# Fitting a nanobody to the sheet and loop of an Lrp/AsnC domain

A binder at this site had to cover a strand surface where nonpolar and aromatic side chains lie beside charged ones, while also accommodating a neighbouring loop. The target was an Lrp/AsnC ligand binding domain-containing protein from Chloroflexota, and the binder was a nanobody. All structures and outcomes here were computed, not measured.

Target sequence: MANKAYILVTTETALTQSVVKRLKEVHAVVDVHEVLGPYDIVVEIEAPTHEDLVAALRHDIRPIKGVTSTVTCTWL

Starting nanobody: QVQLVETGGGLVQPGGSLKLSCAASGSISSSLMLGWYRQAPGKQRELVATMFFDGMIFSEDSVKGRFTISRDNAKNTVYLQMNSLKPEDTAVYYCNAFILSRHLEEYWGQGTQVTVSS

Predicted complex (target, then binder):
């Protein structure tokens, strides 16, 4: 069974669009929504295991230039 | 599919109050974000207030202390209490929700007109 998580992402103001573009290139990323408010982006990620989700967040998402913080939402 | 329907708009004098309602056709208990936005003629849509999955609320500075977002999960309804209304609050107000079903889906209502004029 695939595992899913939703990530609320805050970016440096000038870099939101480039972060959206880079997020769409991440294999684990299923969908990207730009939002208004204290967060800039909502990301849906999916991977075969929970360990793979954590790896994607740590290695593929958080290091993107312009990402200043992430919050993981798993209420399923 | 979820439908959002806003009600409660109307014409009100400066200093008056209105309470907007956003009725959802399905459950809002699995929402990531529930919010109110507004758009004045010739302007871009702007955030008014958002309630997050963990209960955190964010409000635009221009409405802080005057507008209050709330929800009633049993009625699948989101509210916006608007007090001390000013002419600059005149706009179409939209309900917005990010709700999880099989996939995270974004929904918008059709909007309700609020007009603040003497």
């Amino acid at each position: 069974m695939a595992n899913k998580a939703y990530i609320l992402v805050t970016t440096e103001t000038a870099l939101t669009q480039s972060v959206v573009k880079r997020l769409k290139e991440v294999h684990a990323v299923v969908d990207v929504h730009e939002v208004l408010g204290p967060y800039d982006i909502v990301v849906e990620i999916e991977a075969p295991t929970h360990e793979d989700l954590v790896a994607a967040l740590r290695h593929d998402i958080r290091p993107i230039k312009g990402v200043t913080s992430t919050v993981t939402c798993t209420w399923l | 599919q979820v439908q959002l329907v806003e009600t409660g708009g109307g014409l009100v004098q400066p200093g008056g109050s209105l309470k907007l309602s956003c009725a959802a056709s399905g459950s809002i208990s699995s929402s990531l974000m529930l919010g109110w936005y507004r758009q004045a003629p010739g302007k871009q849509r702007e955030l008014v207030a958002t309630m997050f999955f963990d209960g955190m609320i964010f409000s635009e500075d221009s409405v802080k202390g005057r507008f209050t977002i709330s929800r009633d999960n049993a009625k699948n309804t989101v509210y916006l209490q608007m007090n001390s209304l000013k002419p600059e609050d005149t706009a179409v107000y939209y309900c917005n929700a990010f709700i999880l079903s099989r996939h995270l889906e974004e929904y918008w209502g059709q909007g309700t007109q609020v007009t603040v004029s003497s």

Numbering is sequential along each chain, rather than by an antibody scheme. Every substitution was made in the nanobody, and each mutant was built on and compared with the best design so far.

## 1. Positions 32 and 58

Leucine 32 to threonine with phenylalanine 58 to tyrosine was predicted to diminish binding. In CDR1, Leu32 had rested against target Val42, Cys73 and Trp75, while Phe58 in CDR2 covered target Pro38. Each substitution brought a hydroxyl to a nonpolar contact, a possible cost, but the mutant could not be placed reliably.

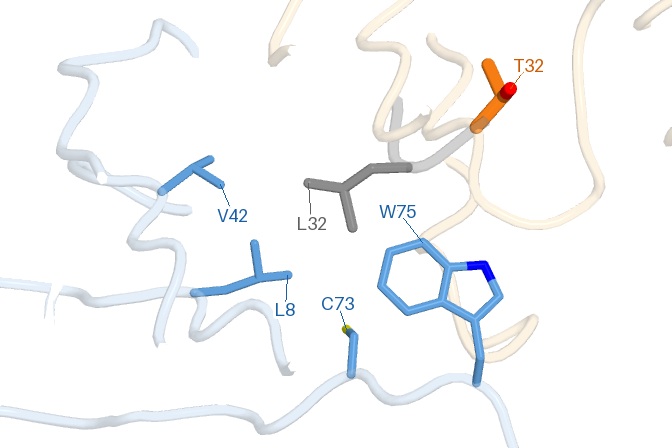
Leucine 32 to threonine near target Leu8, Val42, Cys73 and Trp75, with the old side chain gray, the new one orange and target residues blue. Here and below, any dashes link polar atoms that lie close in one sampled model; a bond that most other predictions lack is treated as absent in the text.

## 2. Positions 52 and 100

Phenylalanine 52 to tryptophan with leucine 100 to tyrosine left the ranking essentially unchanged. The larger CDR2 ring kept target Tyr39 and exchanged Pro38 for Leu8. In CDR3, Leu100 had packed against target Tyr6 and Leu76, whereas tyrosine only grazed Lys4 and Tyr6. Together, the bigger aromatics offered no evident advantage.

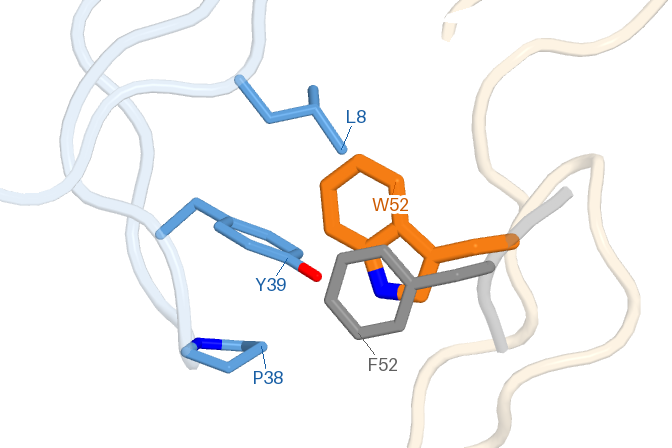
Phenylalanine 52 to tryptophan near target Leu8, Pro38 and Tyr39.

## 3. Position 98

The predicted effect of phenylalanine 98 to threonine was negative. The CDR3 ring had lain against target His33 and Val35, and without it no dependable pose emerged. A short, polar side chain probably could not cover the same surface.

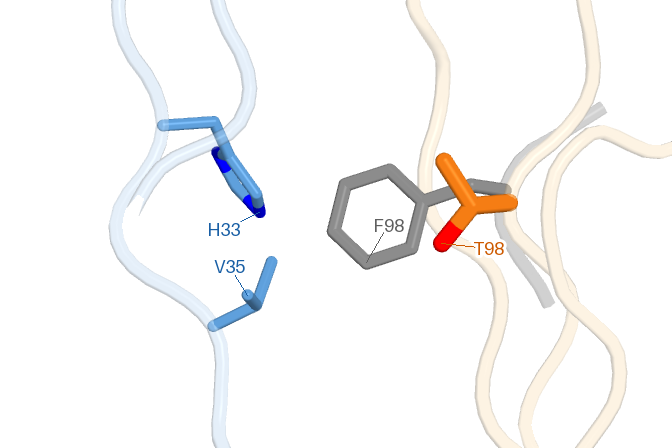
Phenylalanine 98 to threonine near target His33 and Val35.

## 4. Position 30

Serine 30 to threonine ranked about the same and was not kept. This CDR1 serine had no consistent target contact, and threonine merely brushed target Trp75, suggesting a peripheral position.

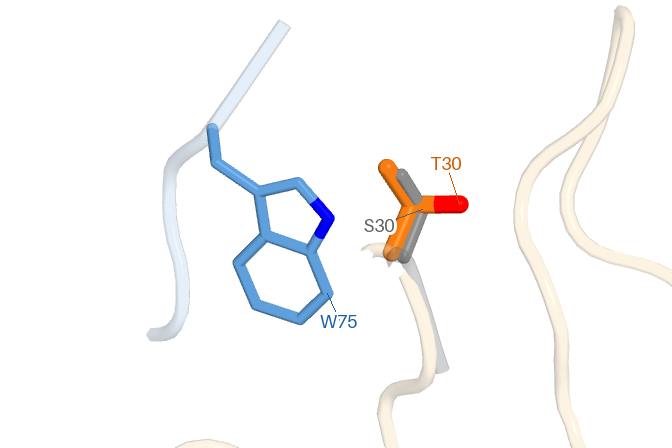
Serine 30 to threonine near target Trp75.

## 5. Positions 30 and 104

Serine 30 to asparagine with leucine 104 to tryptophan was less likely to bind, by the model. Ser30 had been free of steady contacts, but Leu104 in CDR3 had leaned on target Tyr6. The bulky indole may have crowded that contact, although the pose was uncertain and neither change was tested alone.

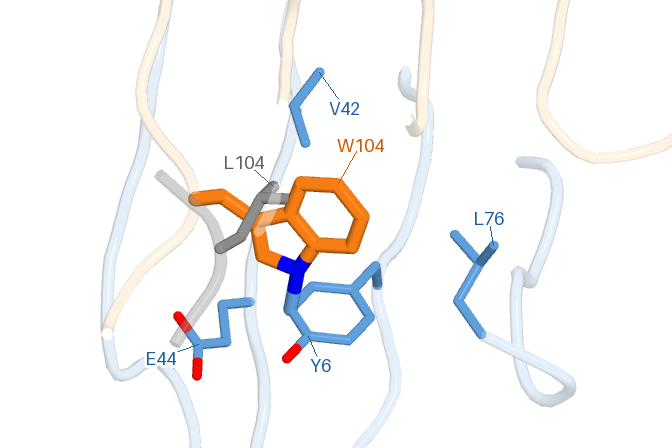
Leucine 104 to tryptophan near target Tyr6, Val42, Glu44 and Leu76.

## 6. Position 52

Phenylalanine 52 to isoleucine was predicted to boost binding, giving a new best design so far. Phenylalanine had packed against target Pro38 and Tyr39. Isoleucine touched Leu8 and Tyr39 only lightly, while the binder's Thr50 now met target Pro38. The smaller side chain perhaps let its neighbours settle more closely, since its own contacts did not explain the gain.

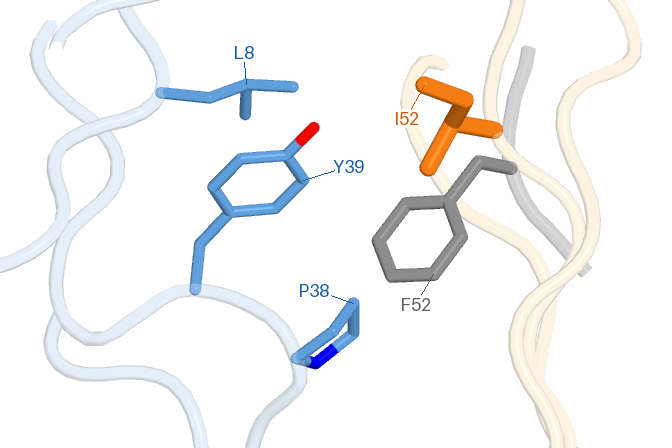
Phenylalanine 52 to isoleucine near target Leu8, Pro38 and Tyr39.

## 7. Positions 32, 100 and 104

Leucine 32 to phenylalanine, leucine 100 to glutamate and leucine 104 to tyrosine together ranked far lower. All three leucines had converged on target Tyr6, with Leu32 also reaching target Leu8, Val42 and Cys73. No trustworthy pose remained. Crowding by the rings and a carboxylate against nonpolar surface were both plausible causes.

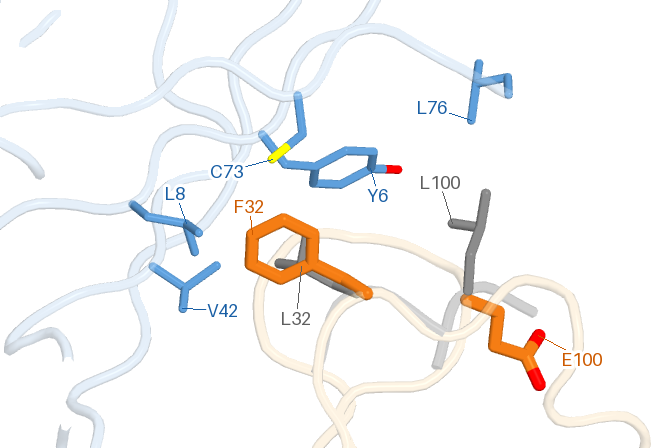
Leucine 32 to phenylalanine and leucine 100 to glutamate, laid onto the earlier design's pose near target Tyr6, Leu8, Val42, Cys73 and Leu76.

## 8. Positions 32, 98 and 104

Combining leucine 32 to alanine, phenylalanine 98 to isoleucine and leucine 104 to lysine was expected to hurt greatly. The original residues had covered target Tyr6, Leu8, His33, Val35, Val42 and Cys73. Shrinking two and charging the third probably removed too much hydrophobic packing, though the model settled on no clear arrangement.

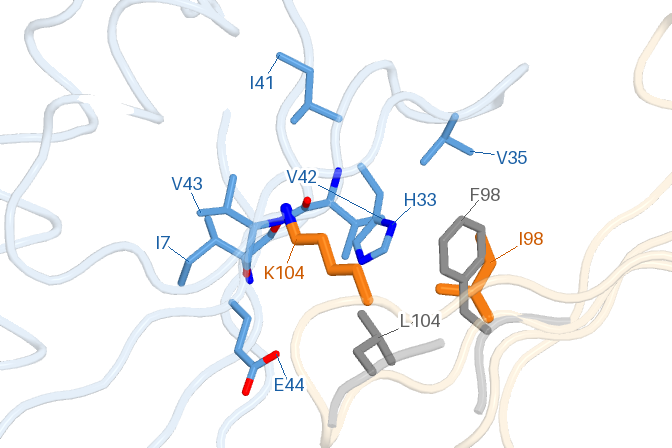
Leucine 104 to lysine and phenylalanine 98 to isoleucine, laid onto the earlier design's pose near target His33, Val35, Val42 and Glu44.

## 9. Position 50

Threonine 50 to isoleucine had a neutral predicted effect, so threonine stayed. Both CDR2 side chains sat against target Pro38, and extra hydrocarbon apparently added little.

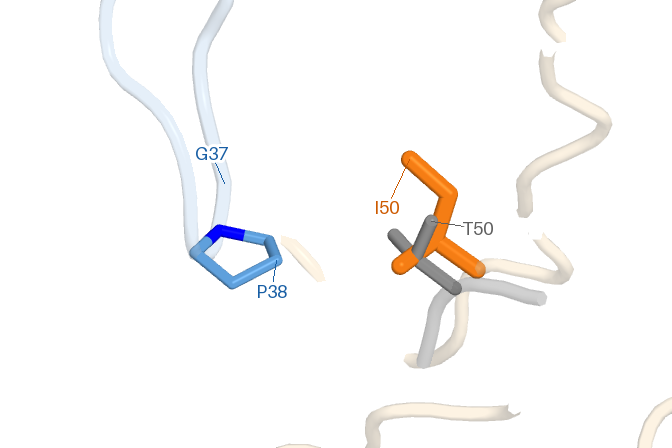
Threonine 50 to isoleucine near target Gly37 and Pro38.

## 10. Positions 100 and 104

Leucine 100 to arginine with leucine 104 to glycine ranked lower. Arginine kept target Tyr6 and traded Leu76 for Trp75. Glycine gave up side-chain packing on target Tyr6 and Val42, making a backbone hydrogen bond to Tyr6 instead. The binder's Phe53 gained target Leu8 and Val71, and its Phe98 gained Val42, but these seemingly did not compensate for the lost leucines.

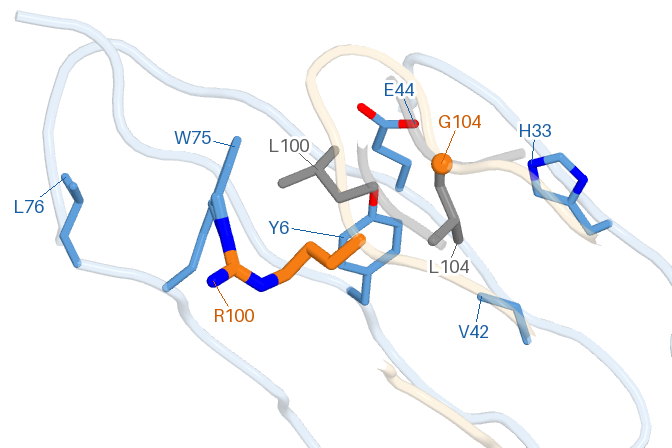
Leucine 104 to glycine and leucine 100 to arginine near target Tyr6, Val42, Trp75 and Leu76.

## 11. Positions 100 and 103

Leucine 100 to isoleucine with histidine 103 to arginine was more likely to bind, by the model, and both were carried forward. Isoleucine preserved the packing on target Tyr6 and Leu76. Where the CDR3 histidine had skimmed target Glu44, the longer, positively charged arginine formed a salt bridge with target Asp31. The binder's Leu104 also gained a backbone hydrogen bond to target Glu44. Charge pairing was an attractive explanation, but isoleucine may have contributed.

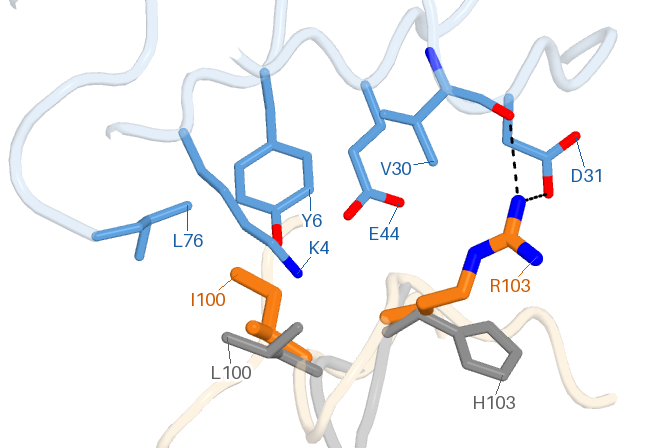
Leucine 100 to isoleucine and histidine 103 to arginine near target Tyr6, Asp31, Glu44 and Leu76.

## 12. Positions 52 and 100

For isoleucine 52 to leucine with isoleucine 100 to leucine, the predicted effect was negative. Leu52 turned a faint contact with target Tyr39 into packing on Leu8 and Tyr39, but Leu100 held only Tyr6, losing Leu76. The binder's Arg102 and Leu104 lost their backbone hydrogen bonds to target Lys4 and Glu44, and Leu104 left target Val42. Because these isomers differ only in branching, shape probably mattered at one or both positions.

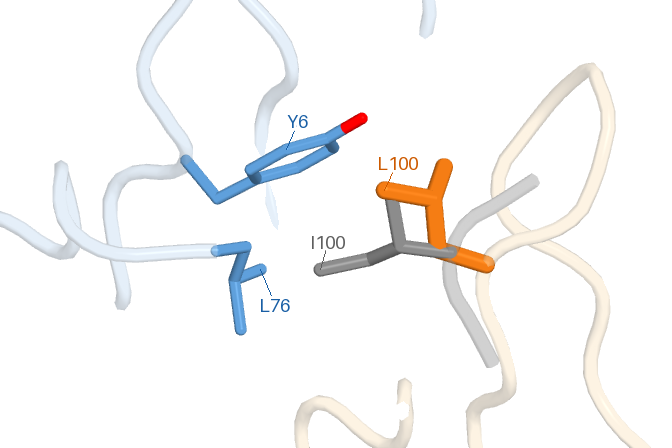
Isoleucine 100 to leucine near target Tyr6 and Leu76.

## 13. Positions 32 and 50

Leucine 32 to valine with threonine 50 to alanine was expected to help, and this became the best design so far. Valine retained target Tyr6 and Leu8 while releasing Val42 and Cys73, and alanine still met target Pro38. The binder's Met33 now reached target Pro38, and its Ile52 and Phe53 packed against target Leu8. Trimming the pair may have allowed a closer approach.

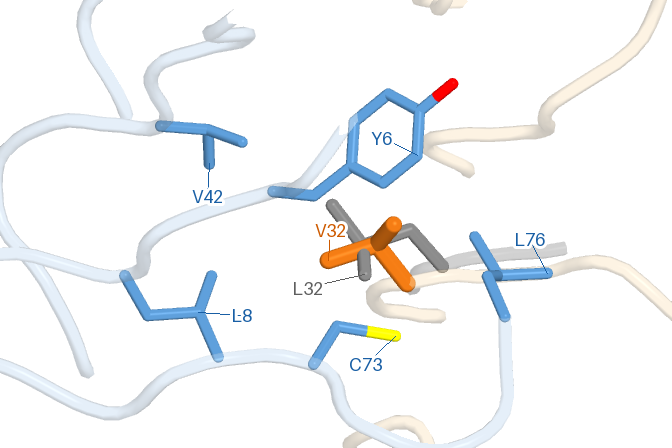
Leucine 32 to valine near target Tyr6, Leu8, Val42 and Cys73.

## 14. Positions 31, 54 and 101

Serine 31 to threonine, aspartate 54 to asparagine and serine 101 to glycine jointly ranked higher, and all were kept. Residue 31 in CDR1 just grazed target Trp75 before and after. Neither residue 54 in CDR2 nor residue 101 in CDR3 made steady contact, and the binder's Leu104 lost target Val42. The contacts left this gain unexplained; altered charge or loop flexibility might have played a part.

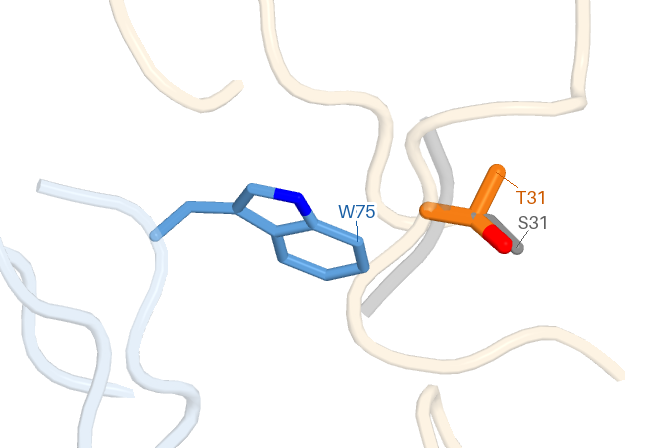
Serine 31 to threonine near target Trp75.

## 15. Position 58

Phenylalanine 58 to histidine made no appreciable difference to predicted binding and was not adopted. The smaller, more polar ring kept target Pro38 but lost Tyr39, and the binder's Phe53 lost target Trp75. Those contacts appeared dispensable here.

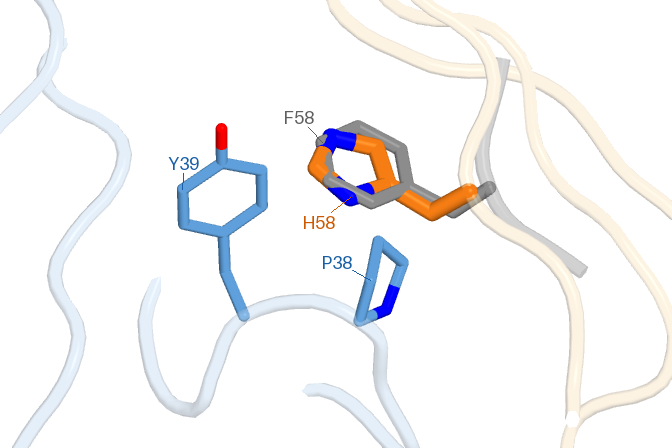
Phenylalanine 58 to histidine near target Pro38 and Tyr39.

## 16. Positions 32, 53 and 58

Valine 32 to leucine, phenylalanine 53 to tyrosine and phenylalanine 58 to histidine were together predicted to diminish binding. Leucine kept target Tyr6 but exchanged Leu8 for Cys73. Phe53 had spanned target Leu8, Val71, Thr72, Cys73 and Trp75, whereas tyrosine retained only Cys73. Histidine again lost target Tyr39, and the binder's Leu104 regained target Val42. Since histidine alone had been neutral, the cost more likely arose at position 32 or 53, perhaps through uncovering target Leu8.

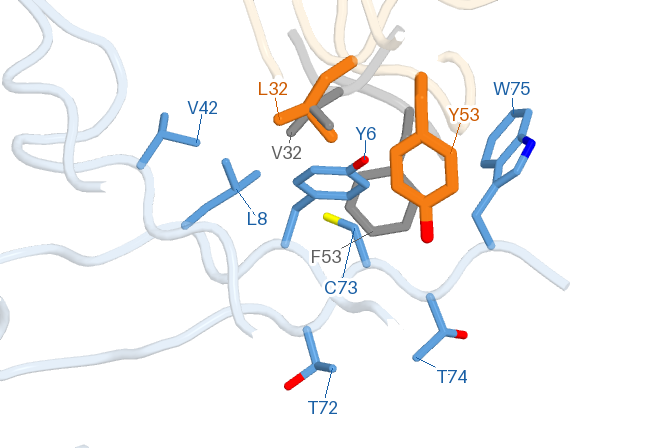
Phenylalanine 53 to tyrosine and valine 32 to leucine near target Tyr6, Leu8, Thr72, Cys73 and Trp75.

## What the predictions favored

Mutant 14 was the best overall, ranking far above the start with a confidently modelled interface. It carried Thr31, Val32, Ala50, Ile52, Asn54, Ile100, Gly101 and Arg103.

Final nanobody: QVQLVETGGGLVQPGGSLKLSCAASGSISSTVMLGWYRQAPGKQRELVAAMIFNGMIFSEDSVKGRFTISRDNAKNTVYLQMNSLKPEDTAVYYCNAFIIGRRLEEYWGQGTQVTVSS

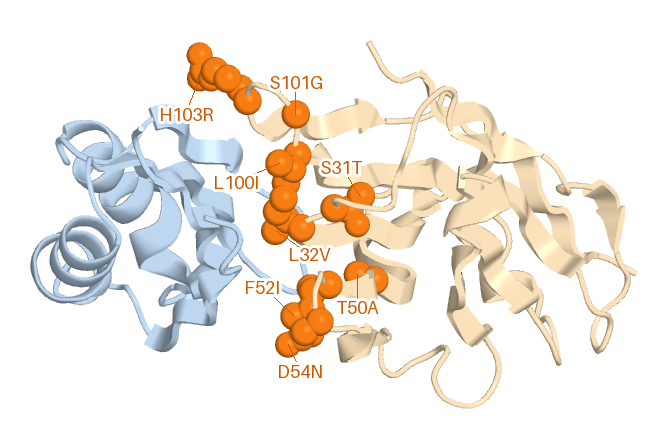
The final complex, with the target pale blue, the binder pale orange and side chains that differ from the start as orange spheres.

The predictions favored compact aliphatic side chains over target Tyr6 and Leu8, supplied by the binder's Val32, Ile52, Ile100 and Leu104. Phenylalanines flanked them, with Phe53 along target Val71 to Trp75 and Phe98 over target His33, Val35 and Val42. The target loop from Leu36 to Tyr39 was cradled by the binder's Met33, Ala50 and Phe58 and by framework Tyr37, Arg45, Leu47 and Trp108. Positions 50 and 58 tolerated some variation.

Polar interactions accompanied this packing in the favored design: binder Arg103 paired with target Asp31, and the backbones of binder residues 102 and 104 hydrogen-bonded to target Lys4 and Glu44. The predictions argued against a small polar residue at binder position 98. Less decisively, because these changes came in combinations, they disfavored bulky rings at 32 or 104, charges at 100 or 104, tyrosine at 53, and cutting position 32 to alanine or 104 to glycine.